# Shaping a minibinder against 3-dehydroquinate dehydratase

The target is 3-dehydroquinate dehydratase from Bacteroidota: MNVFIINGVNLGQLGTREVDIYGHLSFDEYLRDLVNQYPDVNIDYLQEDDEGELAQAIAEARDYAGIILNPGAFTHTSVAVADAIRTTPCPVVEVHLSNIFGREPYRLRNMVSSYCIGSICGLGLDGYRLALEHILKKCSTR

The starting minibinder has 67 residues: MSELAFALFKRARELGAKLLVIHYPDGEQVVYFFNENFDVRLDITDMTPEEVLEKADEILEILKERR

Predicted complex (target, then binder):
Amino acid sequence: MNVFIINGVNLGQLGTREVDIYGHLSFDEYLRDLVNQYPDVNIDYLQEDDEGELAQAIAEARDYAGIILNPGAFTHTSVAVADAIRTTPCPVVEVHLSNIFGREPYRLRNMVSSYCIGSICGLGLDGYRLALEHILKKCSTR
Amino acid sequence: MSELAFALFKRARELGAKLLVIHYPDGEQVVYFFNENFDVRLDITDMTPEEVLEKADEILEILKERR
Repeated sequence: MNVFIINGVNLGQLGTREVDIYGHLSFDEYLRDLVNQYPDVNIDYLQEDDEGELAQAIAEARDYAGIILNPGAFTHTSVAVADAIRTTPCPVVEVHLSNIFGREPYRLRNMVSSYCIGSICGLGLDGYRLALEHILKKCSTR
Repeated sequence: MSELAFALFKRARELGAKLLVIHYPDGEQVVYFFNENFDVRLDITDMTPEEVLEKADEILEILKERR
């Protein structure tokens, strides 16, 4: 079973803050640990800062049980990413590390979430594992 | 670049390897190939897609002979 994890703009620095040092790994180390926790799942990962390349990767994804997408700031600004989610045959779970609902009201407009099967926000890096567990549960009902 | 990423994912699956393609904000681009038996890092920042695929095939061929 294949799962695709995609991080958008400015997410390469995840896990570099001091809080992450005190019990959290850099994102790269978190991801390696996640992959090792699920040896029977093929997890592909892409970090892409370019809006067009990100949208293309989502739109062209095939044969995944699900996509776990952290679109970064594109959540609020990118029609291209939203259209890619509409185009891909793969179900998309949106993830944000921080609580995006506690920000300015216009930032509550989310161009992406309505096309995703769900969103996980404000739970830090664990959001990726929770999204993965949801995808695995959805597939295991058969 | 997404075409390159999917081509690399396909190659890694043939060996039972996990693959990570990362574009860092500072411009560095890296491909990791790993499983329980190996962990390889390839810096692709200044490589063409053709050079990346050629190098990846060389690495994967070496790893295949070790299986």

The site includes the target's strand from V41 to Q47 and helical stretches spanning D28 to N36 and E53 to E60. All structures and outcomes here are predictions, with no measured affinities behind them.

Each design modifies the running best and is compared with it. Substitutions always belong to the binder, and target residues are marked as such.

## The binder's helix and sheet

The starting binder has no reliable placement on the target, so no contacts can be assigned. What happens with F6R in the helix, K18E in a loop and F34L in strand 2?

Result: The design ranks worse and is dropped. Its placement is also uncertain, leaving the cause unclear.

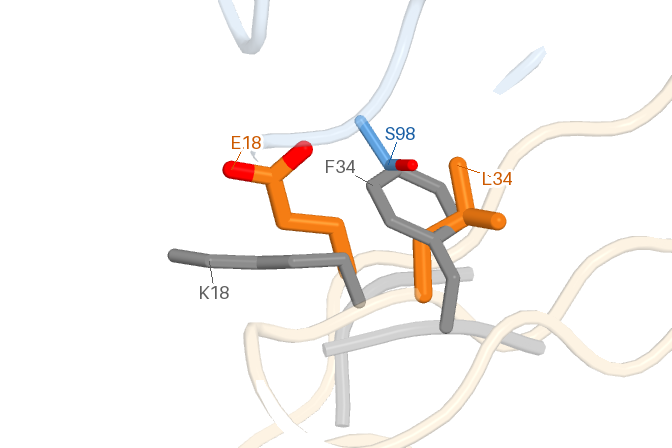
K18E and F34L near target S98, with the old binder laid onto the new pose, old side chains in gray, new ones in orange and target residues in blue. Each close-up shows one of several predicted models, with close polar atoms joined by dashes; the text counts only contacts that most of the models share.

How does the same unplaced binder respond to F9L in the helix, K18T in the loop and L20M in strand 1?

Result: The ranking hardly moves. No dependable pose emerges, and the start remains the running best.

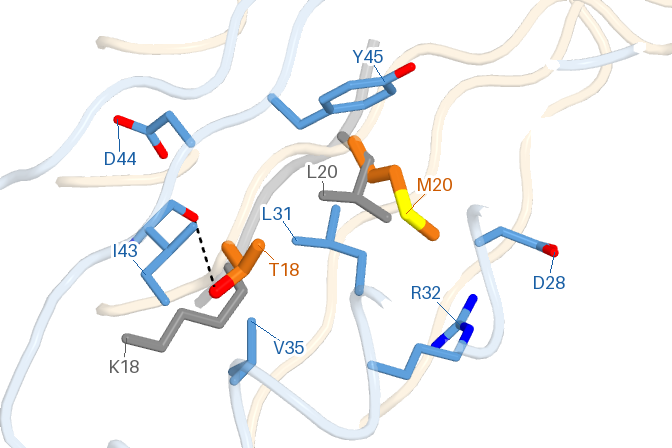
L20M and K18T with target D28, L31, R32, V35 and I43 to Y45.

V21A shortens a side chain in strand 1, while D39E lengthens one in strand 3. Neither position has established contacts, so what does the pair do?

Result: It is predicted to be harmless but brings no gain, and is not kept. The docking stays unresolved.

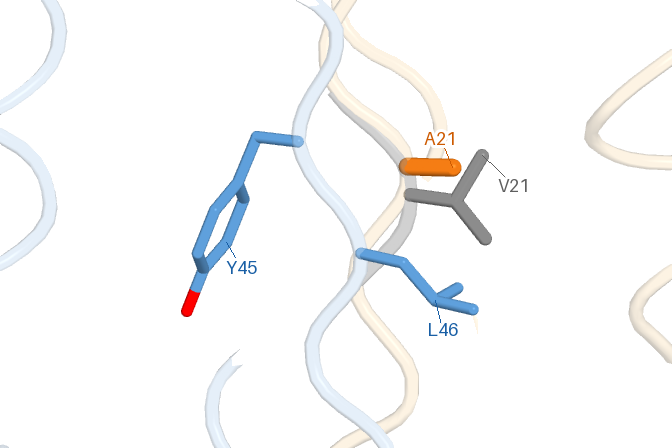
V21A beside target Y45 and L46.

What about H23F, which makes a polar ring in strand 1 hydrophobic, again with no known partner?

Result: This design ranks about the same, still without a trustworthy pose. H23 stays.

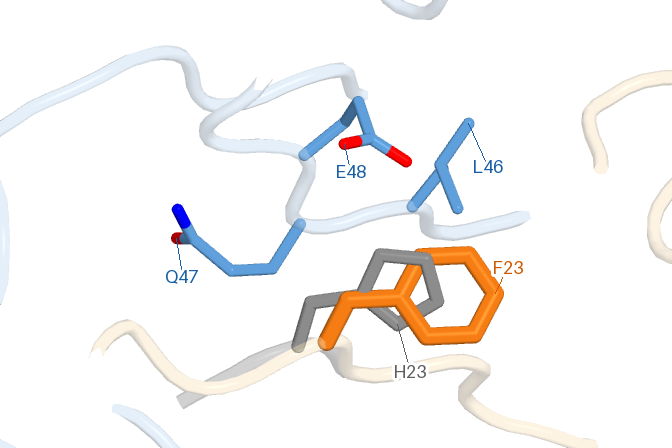
H23F beside target L46, Q47 and E48.

Back in the helix, F6 has no assignable contacts either. How does the polar substitution F6Q fare alone?

Result: It is expected to hurt and is discarded. With neither version reliably docked, contacts cannot explain why.

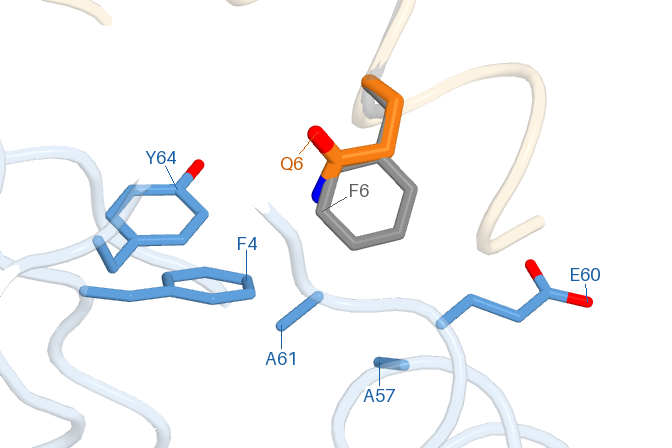
F6Q with target F4, A57, E60, A61 and Y64.

## Strand 1 and its neighbours

L19A cuts a strand 1 leucine, also without defined contacts, down to a methyl group. What follows?

Result: Predicted affinity increases, and this becomes the running best. The binder now has a credible pose, in which A19 only grazes target D44 and Y45. Because alanine contributes so little itself, the likely benefit is removing bulk that kept strand 1 from lying against the target's strand.

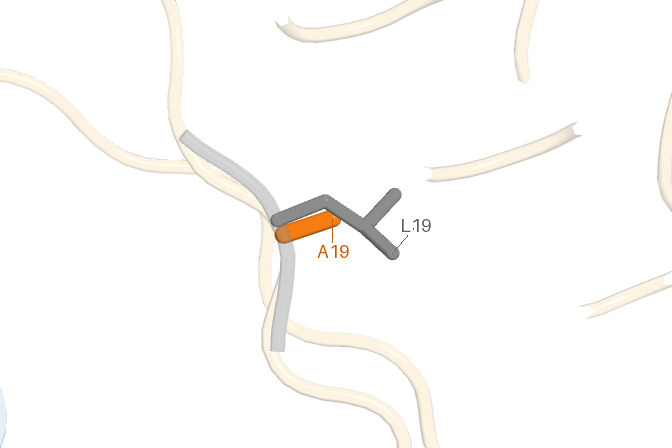
L19A, with no target residue near enough to be drawn.

In strand 2, E28 has no lasting contact and Y32 brushes target R32, which forms a salt bridge with binder D39. What do E28R, Y32N and D39E do together?

Result: The modelled interface deteriorates, so none is kept. R28 finds no steady partner and N32 loses the light contact. Yet E39 preserves the salt bridge, and binder R41 adds one to target D28. An extra charge pair evidently does not guarantee a better design.

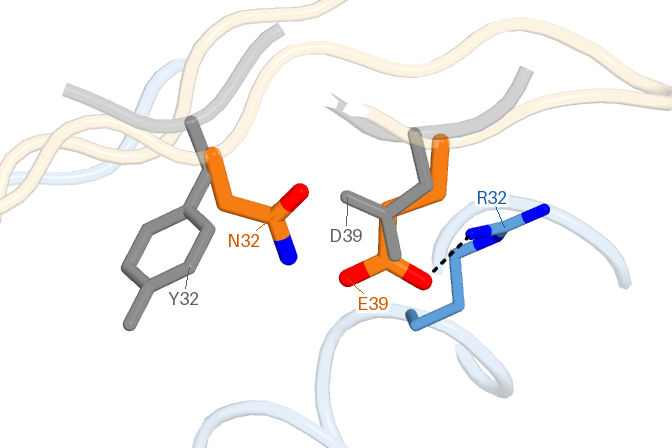
D39E and Y32N beside target R32.

V21 now hydrogen-bonds, backbone to backbone, with target Y45 and Q47 and packs against target L46, while D39 pairs with target R32. How do V21A and D39E fare in this setting?

Result: The design ranks worse, loses its reliable pose and is dropped. Since E39 could form the salt bridge in the previous design, suspicion falls on V21A, although it is not isolated here.

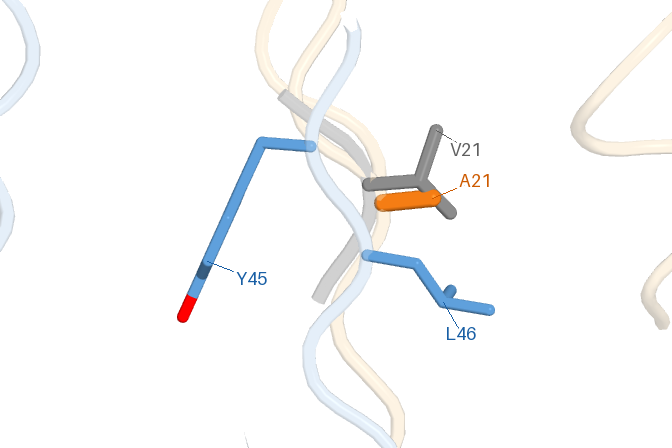
V21A next to target Y45 and L46.

Farther along strand 1, Y24 rests against target N10. What comes of Y24I?

Result: The modelled interface improves, and Y24I is carried forward. I24 packs against target Q47 and D49, binder H23 gains backbone bonding to target D49, and binder M1 reaches target E53. Packing of binder I22 on target Y45 and binder P25 on target D49 fades. Isoleucine favors extended backbones and may let the strands pair farther along.

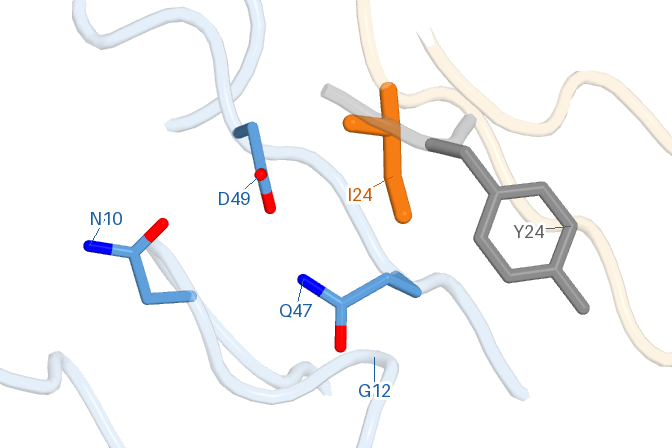
Y24I with target N10, G12, Q47 and D49.

## The flanks of the paired strands

F6 lies against target F4, A57, E60 and A61, I24 packs on target Q47 and D49, and P25 skims target E48 to D50. What is the effect of F6K, I24Y and P25E?

Result: Predicted affinity decreases sharply, and the running best stands. The pose is no longer dependable. The design undoes a helpful substitution, puts a charge on a largely nonpolar patch and adds an acid near target acids; any of these could contribute.

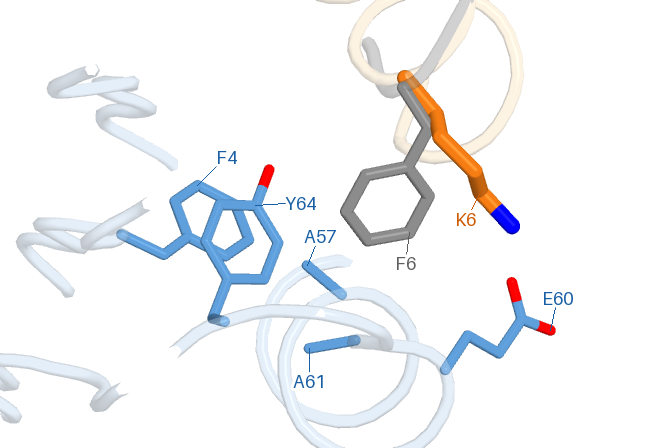
F6K with target F4, A57, E60, A61 and Y64.

L15 in the helix has no steady contact. In strand 2, Y32 lightly touches target R32, and F34 packs on target R32 and V35. Do L15K, Y32N and F34I help or hurt?

Result: Together they are predicted to be helpful, and all are kept. K15 stays out of contact, N32 still brushes target R32, and I34 retains packing only on target V35. Binder K18 loses a hydrogen bond to target N42. These contacts do not account for the gain.

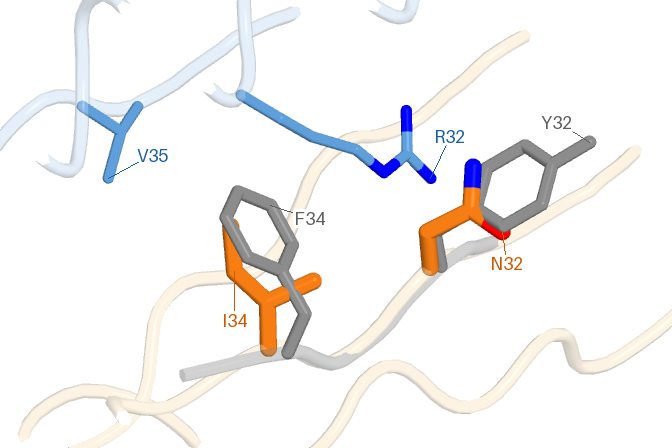
F34I and Y32N with target R32 and V35.

The loop residue E36 makes no persistent contact. What does stiffening it with E36P do?

Result: The ranking is essentially unchanged, and E36 is retained. P36 also stays clear of the target, while binder M1 stops packing on target E53.

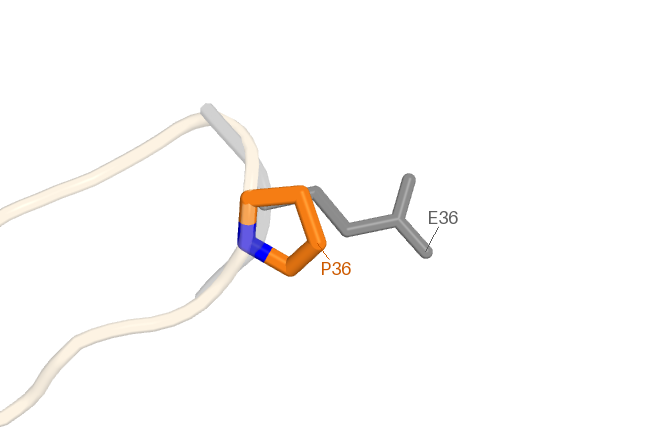
E36P, with no target residue close enough to appear.

V21 still pairs with the backbone of target Y45 and Q47 and leans on target L46. What if V21G removes its side chain altogether?

Result: The design ranks far worse, cannot be placed reliably and is rejected. Glycine can make the same backbone bonds, but offers no side-chain packing and is very flexible. It probably leaves the pairing strand too loose.

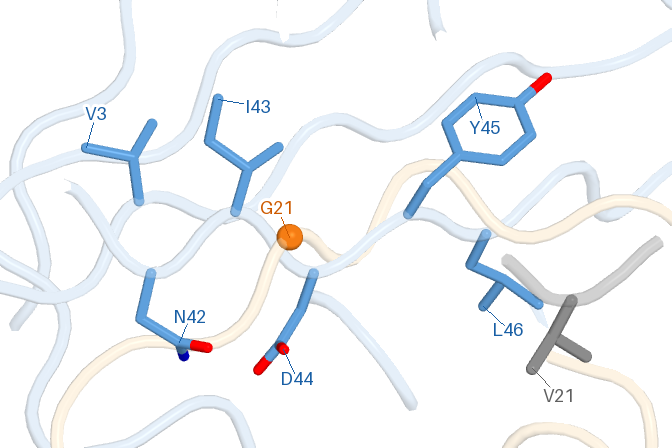
V21G laid onto the earlier design's pose, beside target V3 and N42 to L46.

A5 in the helix just reaches target L46, whereas F38 in strand 3 has no regular contact. How do A5V and F38E perform?

Result: The pair is expected to help and enters the running best. V5 now packs on target L46, and E38 remains off the interface. Fuller hydrophobic contact is a plausible reason, but replacing the phenylalanine with a charged residue could also matter.

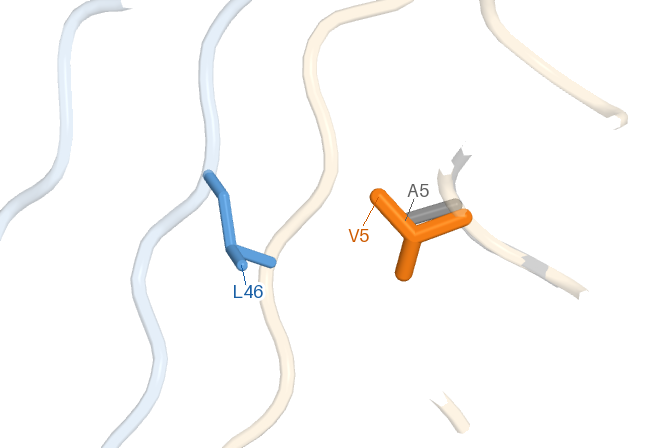
A5V beside target L46.

## Along the target's strand

A17 in the loop has no steady partner, V21 holds its place against target Y45 to Q47, and P25 grazes target E48 to D50. What happens with A17L, V21A and P25G?

Result: The design ranks better, and all three carry forward. The pose shifts: A21 packs on target Y45, while L17 and G25 lightly touch target N42 and D49, respectively. Binder R13 moves from target N42 to N2, and binder K18 hydrogen-bonds to the backbone of target P39. Packing of binder S2 on target A57 and binder V5 on target L46 is lost.

Binder I22 now makes the backbone bonds that V21 made, suggesting that the strand has slid by a residue. That change of role could explain why alanine is accepted at position 21 here, though no single substitution can take the credit.

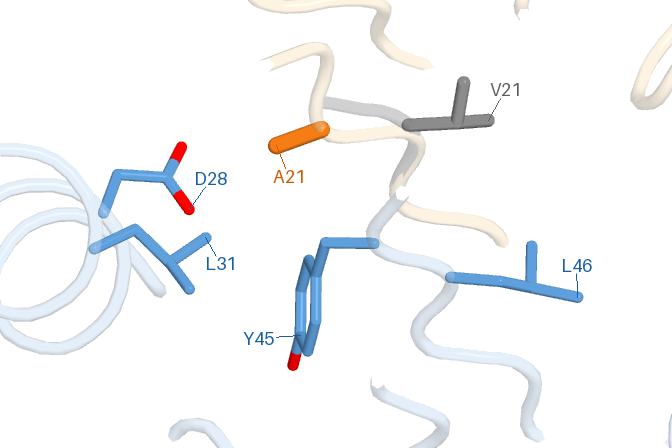
V21A with target D28, L31, Y45 and L46.

In strand 1, L20 pairs through its backbone with target I43 and Y45. Does L20M alter things?

Result: It is predicted to be harmless, with no real gain, so L20 stays. M20 keeps that pairing, as expected of bonds that do not involve the side chain. Binder A19 and H23 add packing on target I43 and Q47, respectively.

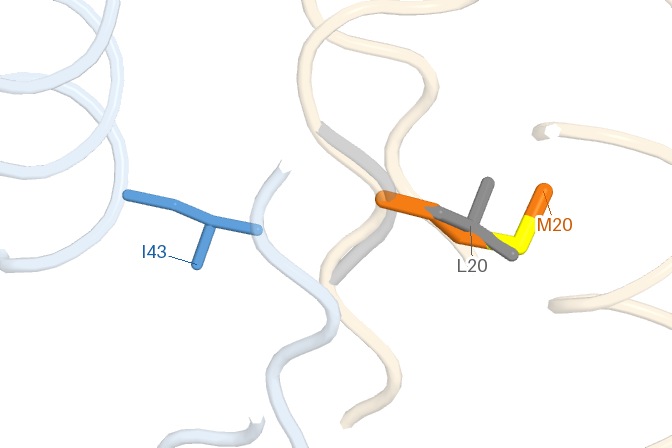
L20M beside target I43.

Next door, A19 makes only faint contact with target V35 and I43. What does the large ring system of A19W bring?

Result: The modelled interface deteriorates badly, and A19 is retained. W19 packs against target D28, L31, R32 and V35, and binder H23 against target Q47. However, binder K18 loses its bonds to target P39 and I43, and binder R13 its packing on target N2. Tryptophan seems to wedge this end of the strand away, consistent with alanine also outranking leucine.

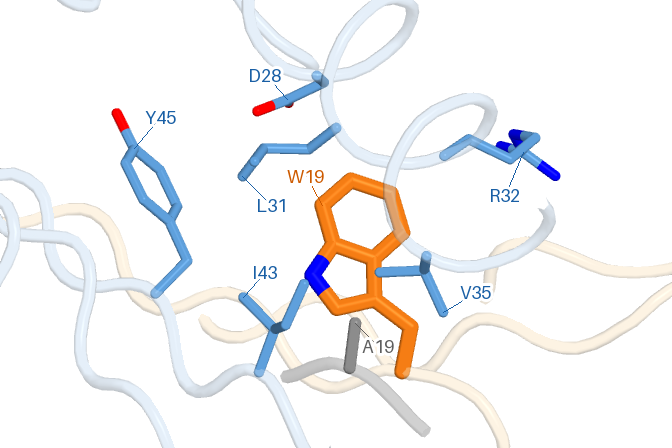
A19W with target D28, L31, R32, V35, I43 and Y45.

K18 packs on target V35 and bonds to the backbone of target P39 and I43. L20 pairs with target I43 and Y45, and I24 with target Q47 and D49 while packing on target E48. How do K18I, L20I and I24Q fare?

Result: Predicted affinity decreases steeply, and all are discarded. I18 merely brushes target N42, I20 pairs only with target Y45, and binder E36 loses its backbone bond to target N36. Q24 keeps its pairing and hydrogen-bonds to target E48. The damage appears concentrated around positions 18 and 20, whose effects cannot be separated.

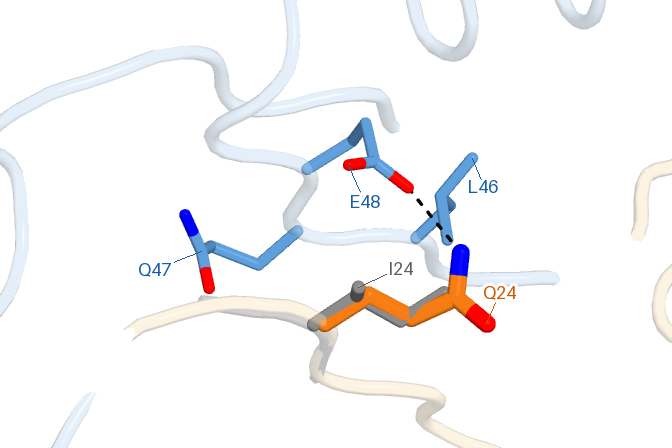
I24Q beside target L46, Q47 and E48.

## The helix face

F6 still covers target F4, A57, E60 and A61. What happens when F6E puts an acid there?

Result: The design ranks about the same and is not adopted. E6 has no stable contact, binder S2 lets go of target Q56 and E60, and binder R13 loses its hydrogen bond to target N2. Binder M1 picks up target A57 and E60, perhaps compensating. Although earlier designs lacking F6 ranked worse, the ring appears dispensable in this background.

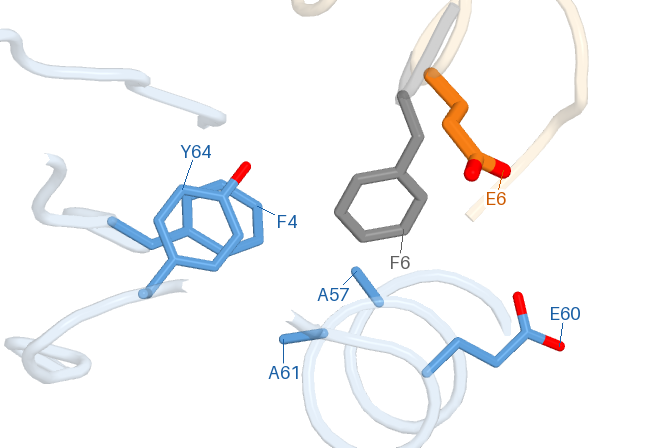
F6E with target F4, A57, E60, A61 and Y64.

## What the predictions favor

The overall best carries A5V, L15K, A17L, L19A, V21A, Y24I, P25G, Y32N, F34I and F38E. It ranks far better than the start and has a confidently predicted interface.

Its sequence is: MSELVFALFKRAREKGLKALAIHIGDGEQVVNFINENEDVRLDITDMTPEEVLEKADEILEILKERR

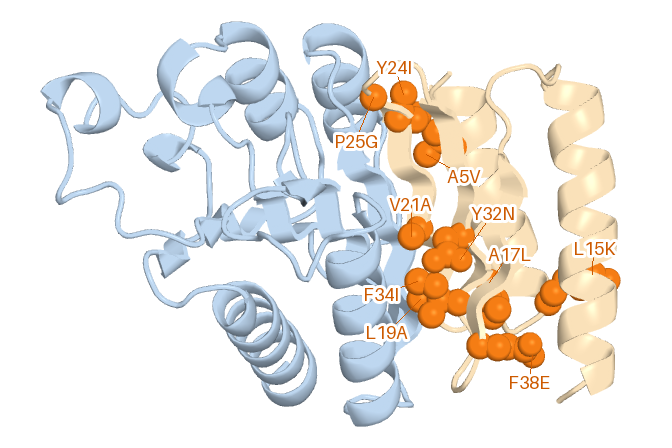
The final complex, with the target in pale blue, the binder in pale orange and side chains that differ from the start as orange spheres.

Above all, the predictions favor a binder strand that extends the target's sheet. Binder K18, L20, I22 and I24 pair backbones with target I43, Y45, Q47 and D49. Position 19 does best small, position 20 accepts leucine or methionine, and isoleucine outranks tyrosine at position 24. Lysine suits position 18, apparently because it can both pack on target V35 and bond to target P39. Position 21 takes valine or alanine, depending on the pose.

On one flank, hydrophobic binder F6 and F9 cover target F4, though F6 is replaceable in the final design. Binder R13 forms a salt bridge with target D44, and binder S2 hydrogen-bonds to target Q56 and E60. On the other flank, binder I34 packs near target L31, polar binder H23 and N32 bond to target D28, and acidic binder D39 meets target R32. Most of these flanking contacts were never tested singly.

The predictions argue against bulk at position 19, glycine at position 21 and new side-chain contacts that come at the cost of backbone pairing.